# Minibinder design against a DUF6894 family protein

The target was a DUF6894 family protein from Sphingomonas sp. ZFBP2030, or possibly one domain of it. Its site combined a helix bearing several acidic side chains with hydrophobic strand residues and neighbouring loops.

Target sequence: MSLFYLNLRTTTDFIGGEDGIELPSLAAAVATAAVSARDIMSEAVQDGDLQLGETIEIHDAQGRFLSAVHFCDVLKIRLGAREIVARA

Starting minibinder, 94 residues: MEEVQPLKMRYQLMFQALVHRLKKALEYIKENDEDDDDDDEEEKAVYEKYVDRIFRRLPKLARELKELGVSEEEIIDIIEDMIDFVIRLLKKVQ

Structure prediction before any mutation:
């Protein structure tokens, strides 16, 4: 178990969490962040404003950057038979 | 497979994002109607819409905790802590 901080980076702001989360590995933190990104995007779709350029950053207890989960990387977006890649 | 701590973090992040969207919506109102005191009623309506939306997500969290086998007493504690968290976020909007 290690302590991870999952922080939201929007287009205009960086929003750090109050507390970290104890997880068995960085892979588990990445999985949690991916699900969280989809939760956030589901709410954004309800407002008609989906920001695919946002990320969840994963930091350790010392504030060191470990990984990032990009919103555009956790969705498959299709128009008809086409998959649309929304790279920033 | 969802565990309690990842589930709590998912809701905290979702609420942080929703409060951020509220803040941006209020900023937009001020920018487009800066000379009108009627802005207070529009801002209040937007504020209440987002607050209602946030609090309507809490029953789903409670159901998900129950599905994970969390006791009713612990679910109440988690929901109360989440409400306190949301209130702290909302205080920073003003």
């Amino acid at each position: 178990m290690s302590l991870f901080y999952l922080n939201l980076r929007t287009t205009t702001d960086f929003i750090g969490g109050e507390d970290g989360i104890e997880l068995p590995s960085l892979a588990a933190a990445v999985a949690t962040a991916a699900v969280s990104a989809r939760d956030i995007m589901s709410e954004a779709v309800q407002d008609g404003d989906l920001q695919l350029g946002e990320t969840i950053e994963i930091h350790d207890a010392q504030g060191r950057f470990l990984s990032a989960v990009h919103f555009c990387d956790v969705l498959k977006i299709r128009l008809g038979a086409r998959e649309i890649v929304a790279r920033a | 497979m969802e565990e309690v701590q990842p589930l709590k973090m998912r809701y905290q992040l979702m609420f942080q994002a929703l409060v951020h969207r509220l803040k941006k919506a209020l900023e937009y109102i001020k920018e487009n109607d800066e000379d009108d005191d009627d802005d207070d009623e529009e801002e209040k309506a937007v504020y209440e819409k987002y607050v209602d939306r946030i609090f309507r997500r809490l029953p789903k969290l409670a159901r998900e905790l129950k599905e994970l086998g969390v006791s009713e007493e612990e679910i109440i504690d988690i929901i109360e802590d989440m409400i306190d968290f949301v209130i702290r976020l909302l205080k920073k909007v003003q």

The binder's first helix made most of the contacts, while arginines on its second and third helices paired with target carboxylates. All structures and outcomes here were computed, not measured in the laboratory. Residues belong to the binder unless marked as the target's.

1. Introducing Q5M, R10V, L18I and R53H into the starting design sharply decreased its predicted affinity. Met5 and Ile18 packed as their predecessors had. Val10, however, gave up the salt bridge to target Asp39, and His53 offered only a hydrogen bond to target Glu43, where arginine had paired with target Glu43 and Asp47. Removing positive charge opposite the acidic helix probably hurt.

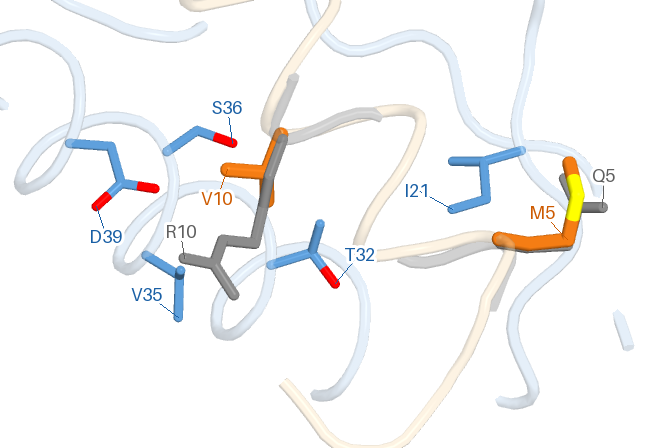
R10V and Q5M near target Ile21, Val35 and Asp39, with old side chains gray, new ones orange and target residues blue. Each close-up shows one of several predicted models, with close polar atoms joined by dashes; the text follows the consensus of the predictions, so the two can differ.

2. With R10L, M14R, A17K and H20Y, the binder was predicted to bind more weakly than the running best, still the starting design. Arg14 took over the salt bridge to target Asp39 from position 10, Lys17 reached target Glu54, and Tyr20 hydrogen-bonded to target Thr10 instead of target Asp13. The new pairings apparently did not make up for the original arrangement.

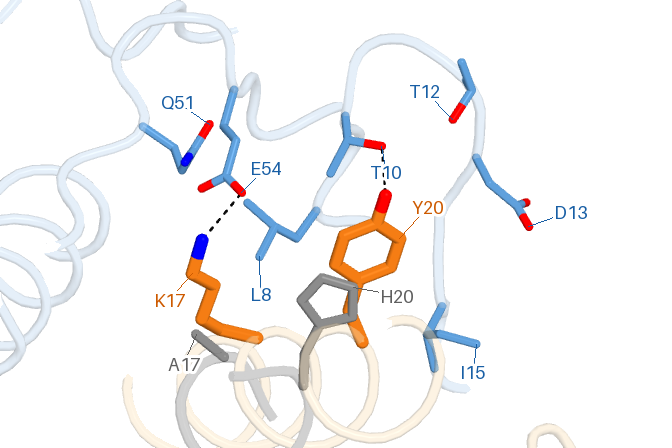
H20Y and A17K with target Leu8, Thr10, Asp13 and Glu54.

3. The model suggested that R10N, R21F, R57D and F85W left affinity far lower than before. The binder could not be placed reliably, so no new contacts explained the result. The replaced arginines had paired with the target's Asp39, Glu43, Asp47 and Asp49, making lost charge complementarity a plausible cause.

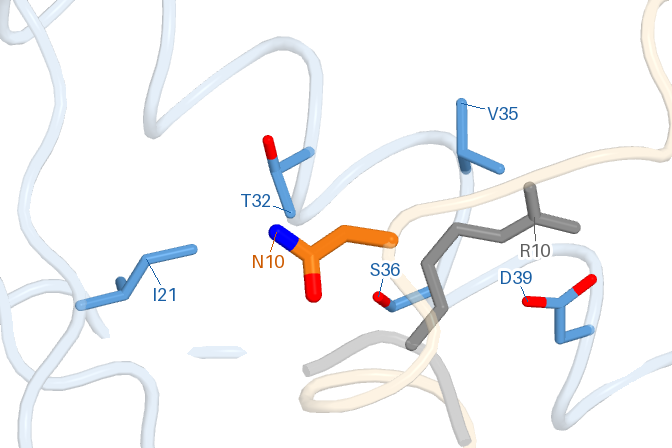
R10N, laid onto the earlier design's pose, beside target Val35, Ser36 and Asp39.

4. Model output for P6N and H20Y indicated impaired binding. Asn6 traded proline's packing against target Ile21 for a hydrogen bond to target Thr32. Tyr20 kept histidine's partners and added a hydrogen bond to target Thr10. The contacts did not clearly account for the decline.

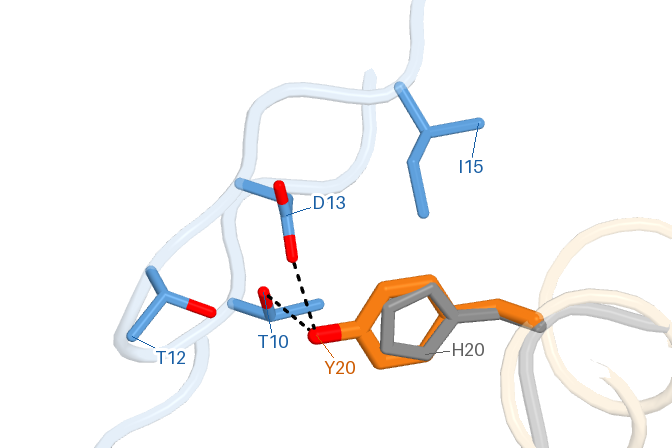
H20Y beside target Thr10, Asp13 and Ile15.

5. The R10E and L18I variant was expected to show much weaker binding than the running best. Ile18 still lay against target Glu43, but Glu10 put a negative charge beside target Asp39, formerly arginine's partner. Replacing attraction with repulsion was the likeliest cause, and new salt bridges elsewhere did not compensate.

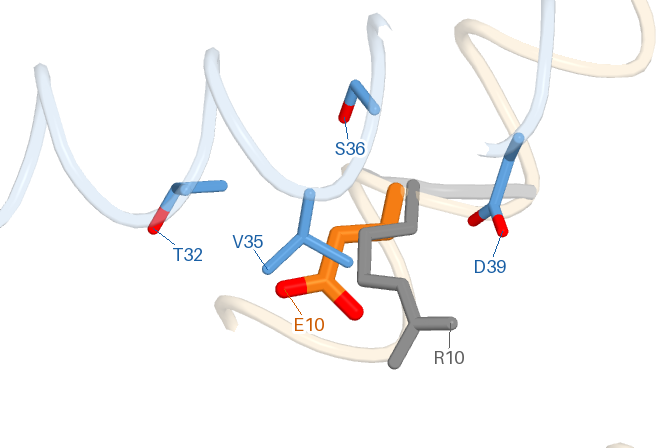
R10E with target Thr32, Val35 and Asp39.

6. For L13R and K24E, we expected binding to be weaker than the running best's. Leu13 had rested against the target's Leu6 and Ser36, whereas arginine hydrogen-bonded to the backbone of target Leu6. Position 24 only grazed target Thr12 either way, which pointed to lost nonpolar packing at position 13.

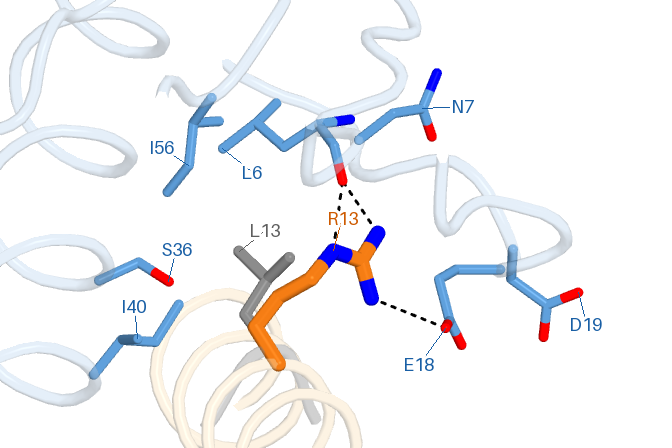
L13R among target Leu6, Ser36 and Ile40.

7. Introducing L13S and R88Q greatly decreased the modelled affinity. The small Ser13 scarcely reached the target, and both it and Met9 lost contact with target Leu6. On the third helix, Gln88 dropped the salt bridge to target Glu18, although Lys92 picked it up. Thinner hydrophobic packing again seemed a likely contributor.

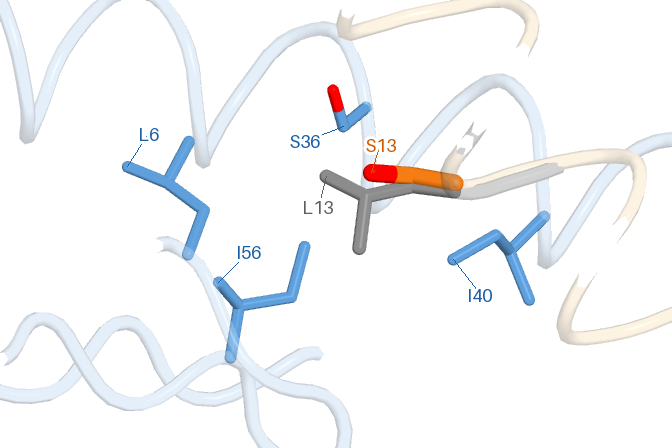
L13S with target Leu6, Ser36, Ile40 and Ile56.

8. A design carrying H20N and R21W was predicted to bind about as strongly as the running best, and was not kept. Asn20 retained only the contact with target Ile15. Trp21 exchanged salt bridges to the target's Asp47 and Asp49 for packing across its Ile40, Glu43 and Ala44. The broad ring may have offset the lost polar contacts.

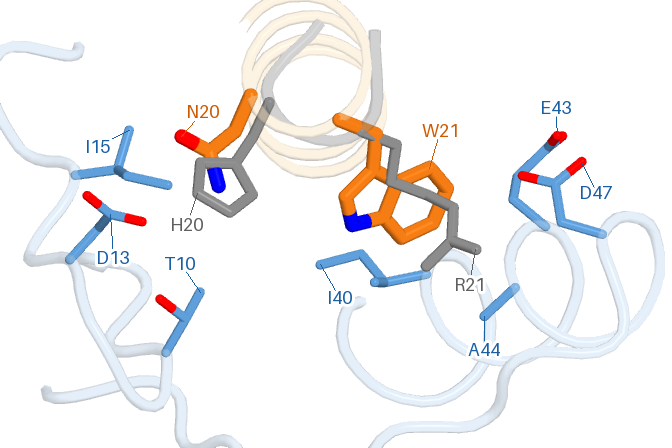
R21W and H20N near target Ile15, Ile40, Glu43 and Ala44.

9. The model suggested that Q5A and P6Q left affinity higher than before. Ala5 still touched target Ile21, while Gln6 kept that contact, extended to target Leu23 and hydrogen-bonded to target Thr32. Glu2 also settled against the target's Leu23 and Pro24. Wider contact at the start of the first helix probably helped, and this design became the running best.

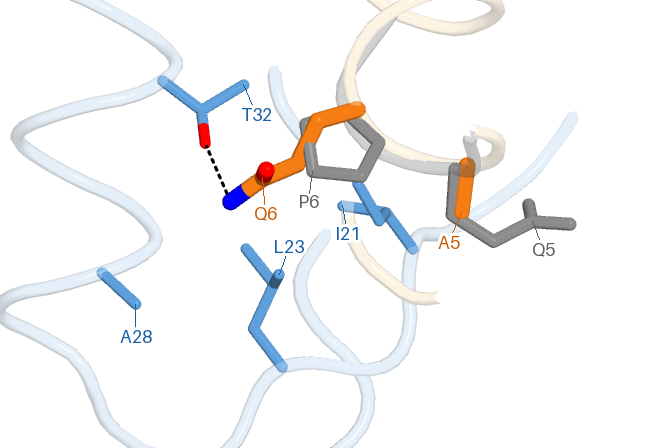
P6Q and Q5A beside target Ile21, Leu23 and Thr32.

10. Model output for E2M and A17Y showed essentially unaltered binding, and neither was carried forward. Met2 packed where glutamate had. Tyr17 spread beyond target Ile40 to the target's Leu8, Glu43 and Ala44, but His20 and Tyr50 lost hydrogen bonds, so gains and losses may have cancelled.

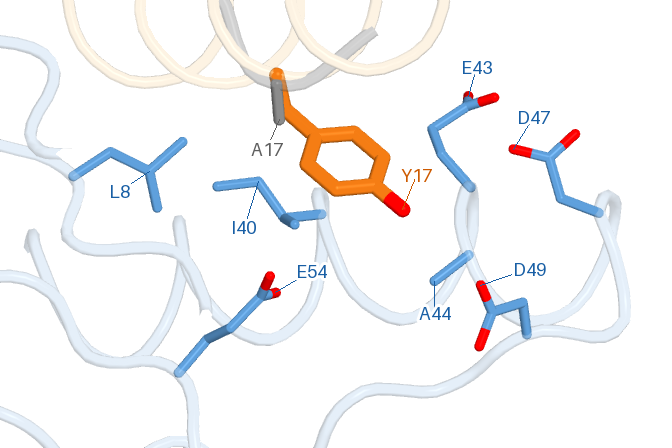
A17Y with target Leu8, Ile40, Glu43 and Ala44.

11. The E2A, R10Q, A17Y and R53K variant was expected to bind more weakly than the running best. Ala2 let go of the target's Leu23 and Pro24, and Gln10 lost the salt bridge to target Asp39. Lys53 kept arginine's salt bridges but not its hydrogen bond to the backbone of target Glu43. Tyr17 packed as in design 10, making the other substitutions likelier causes.

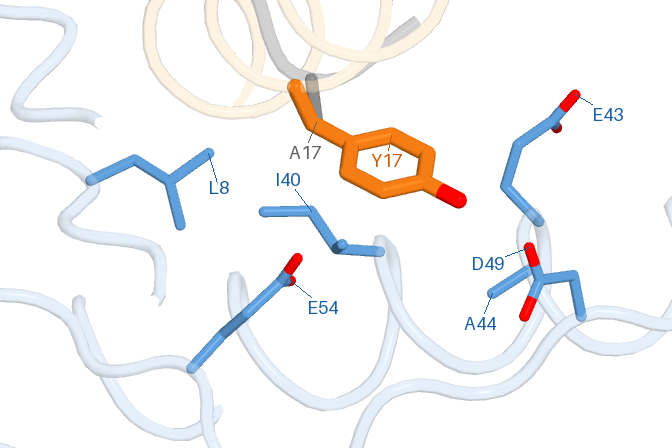
A17Y among target Leu8, Ile40, Ala44 and Glu54.

12. For R10H, M14L, H20F and F85L, we expected weaker binding than the running best's. His10 replaced the salt bridge to target Asp39 with hydrogen bonding, and Phe20 packed like histidine but could not hydrogen-bond to target Asp13. Leu14 shifted from the target's Glu43 to its Asp39 and Ile40, while Leu85 stayed against target Glu18. The diminished polar pairing may have been responsible.

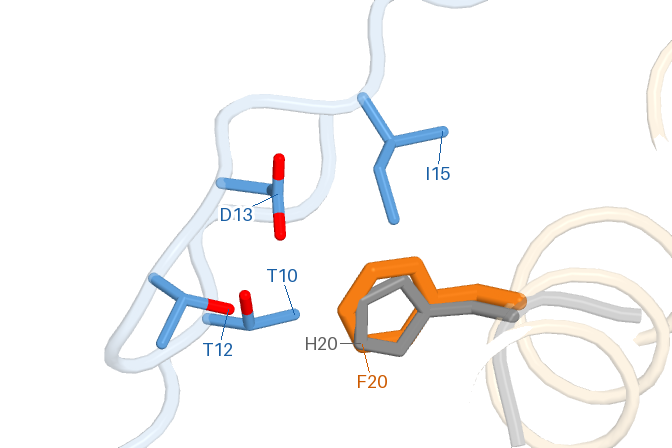
H20F beside target Thr10, Asp13 and Ile15.

13. Introducing M9W, K24Y, R53Q and F85H sharply decreased the computed affinity. Trp9 kept methionine's contacts and added target Ser36. However, Tyr24 lost a salt bridge to target Asp13, Gln53 lost those to the target's Glu43 and Asp47, and His85 only brushed target Glu18. Glu2 and Ala5 also left their earlier partners, so the damage may have had several sources.

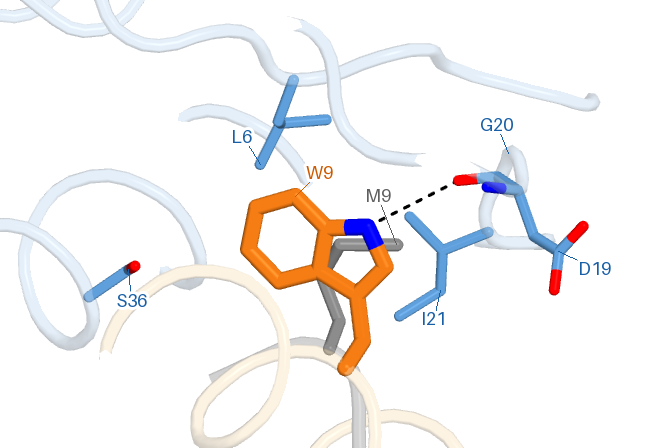
M9W with target Leu6, Ile21 and Ser36.

14. With E2Y, R10W, R53K and R57L, the binder was predicted to bind far more weakly than the running best. Tyr2 held only target Pro24, and Lys53 preserved its position's salt bridges. Trp10 hydrogen-bonded to target Asp39 without supplying a charge, while Leu57 lost arginine's links to the target's Glu43 and Gln46. Neutral side chains again seemed poor partners at these positions.

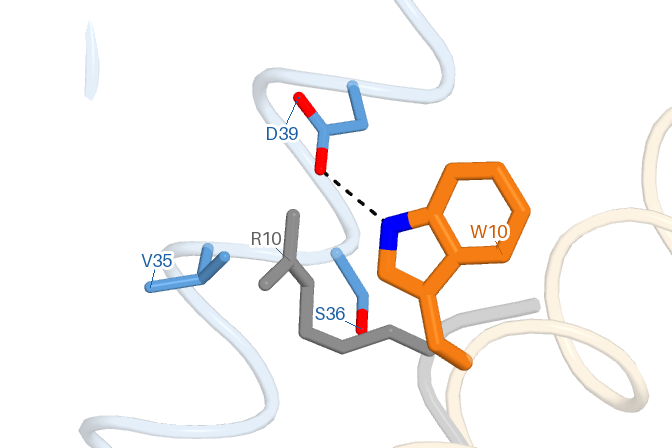
R10W beside target Val35, Ser36 and Asp39.

15. The model suggested that L13Y, Q16M, R57N and R88Y left affinity far lower than before. Tyr13 still engaged target Leu6 but not target Ser36, and Met16 lost the hydrogen bond to the backbone of target Gly16. Asn57 and Tyr88 gave up salt bridges to the target's Glu43 and Glu18, respectively. No single loss could be assigned the blame.

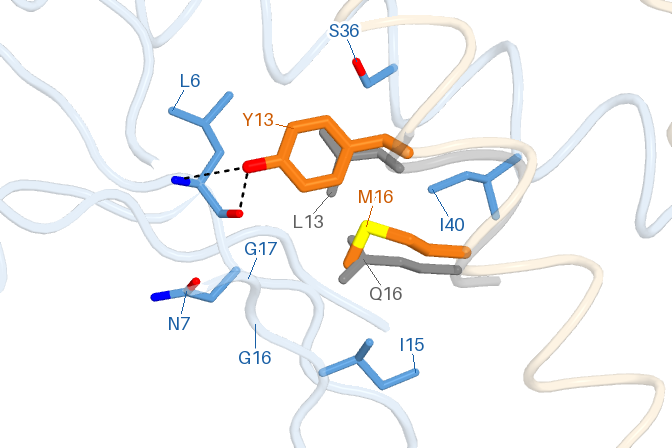
L13Y and Q16M near target Leu6, Ile15, Gly16 and Ser36.

16. Model output for Q12A, L18M, R53P and R57G indicated severely impaired binding. Position 12 had hardly engaged the target, and Met18 packed as leucine had. Pro53 and Gly57 removed salt bridges to the target's acidic helix, and a new one from Arg56 to target Glu43 did not make up for them. Proline and glycine may also have destabilized the second helix.

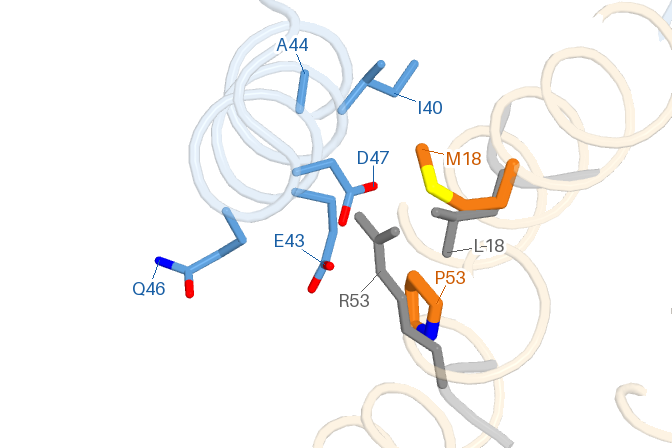
R53P and L18M with target Glu43, Gln46 and Asp47.

17. The Q6I, K24M, Y50M and R57K variant was expected to show stronger binding than the running best, and replaced it. Ile6 packed only against target Leu23, while Lys57 kept the salt bridge to target Glu43 and also lay against it. Met24 and Met50 gave up polar contacts with the target's Asp13 and Asp47. A better hydrophobic match at position 6 was possible, but the contacts did not clearly explain the gain.

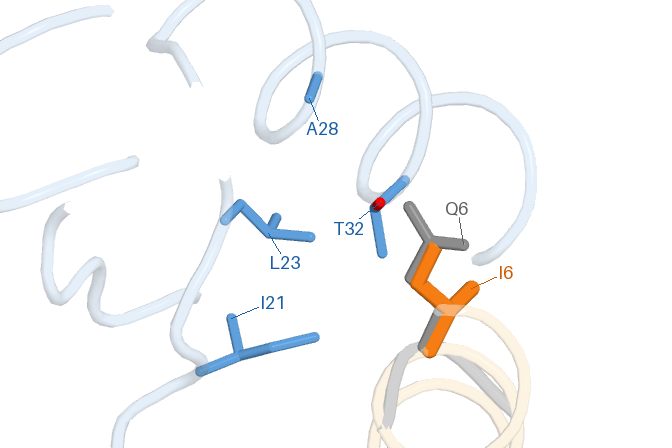
Q6I beside target Ile21, Leu23 and Thr32.

Design 17 was the best overall in predicted binding, with a confidently modelled interface. It differed from the start by Q5A, P6I, K24M, Y50M and R57K.

Final sequence: MEEVAILKMRYQLMFQALVHRLKMALEYIKENDEDDDDDDEEEKAVYEKMVDRIFRKLPKLARELKELGVSEEEIIDIIEDMIDFVIRLLKKVQ

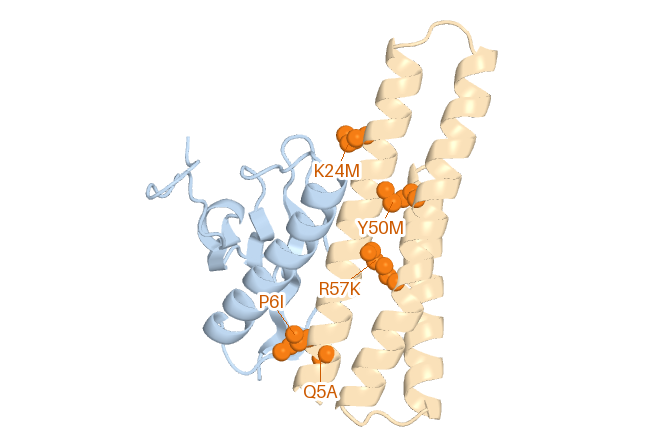
The whole final complex, with the target pale blue, the binder pale orange and side chains that differ from the start as orange spheres.

No substitution was tested alone, so preferences at individual positions remained inferences. The predictions most consistently favored positive charge facing the target's acidic helix: Arg10 against target Asp39, Arg53 against the target's Glu43 and Asp47, and arginine or lysine at position 57. Every design that replaced Arg10 or Arg53 fared worse, even with lysine at position 53.

They also favored keeping Met9 and Leu13 packed against target Leu6, Gln16 and His20 hydrogen-bonded to the target's loop, and Phe85 and Arg88 beside target Glu18. Both predicted gains had alanine at position 5 and glutamine or isoleucine at position 6, reaching target Leu23. Tyr17, and Asn20 with Trp21, appeared tolerable, and the polar contacts at positions 24 and 50 seemed dispensable. The predictions argued against neutral or acidic side chains at positions 10, 53 and 57, polar or bulky replacements for Leu13, tyrosine or phenylalanine at position 20, and helix-breaking residues in the second helix.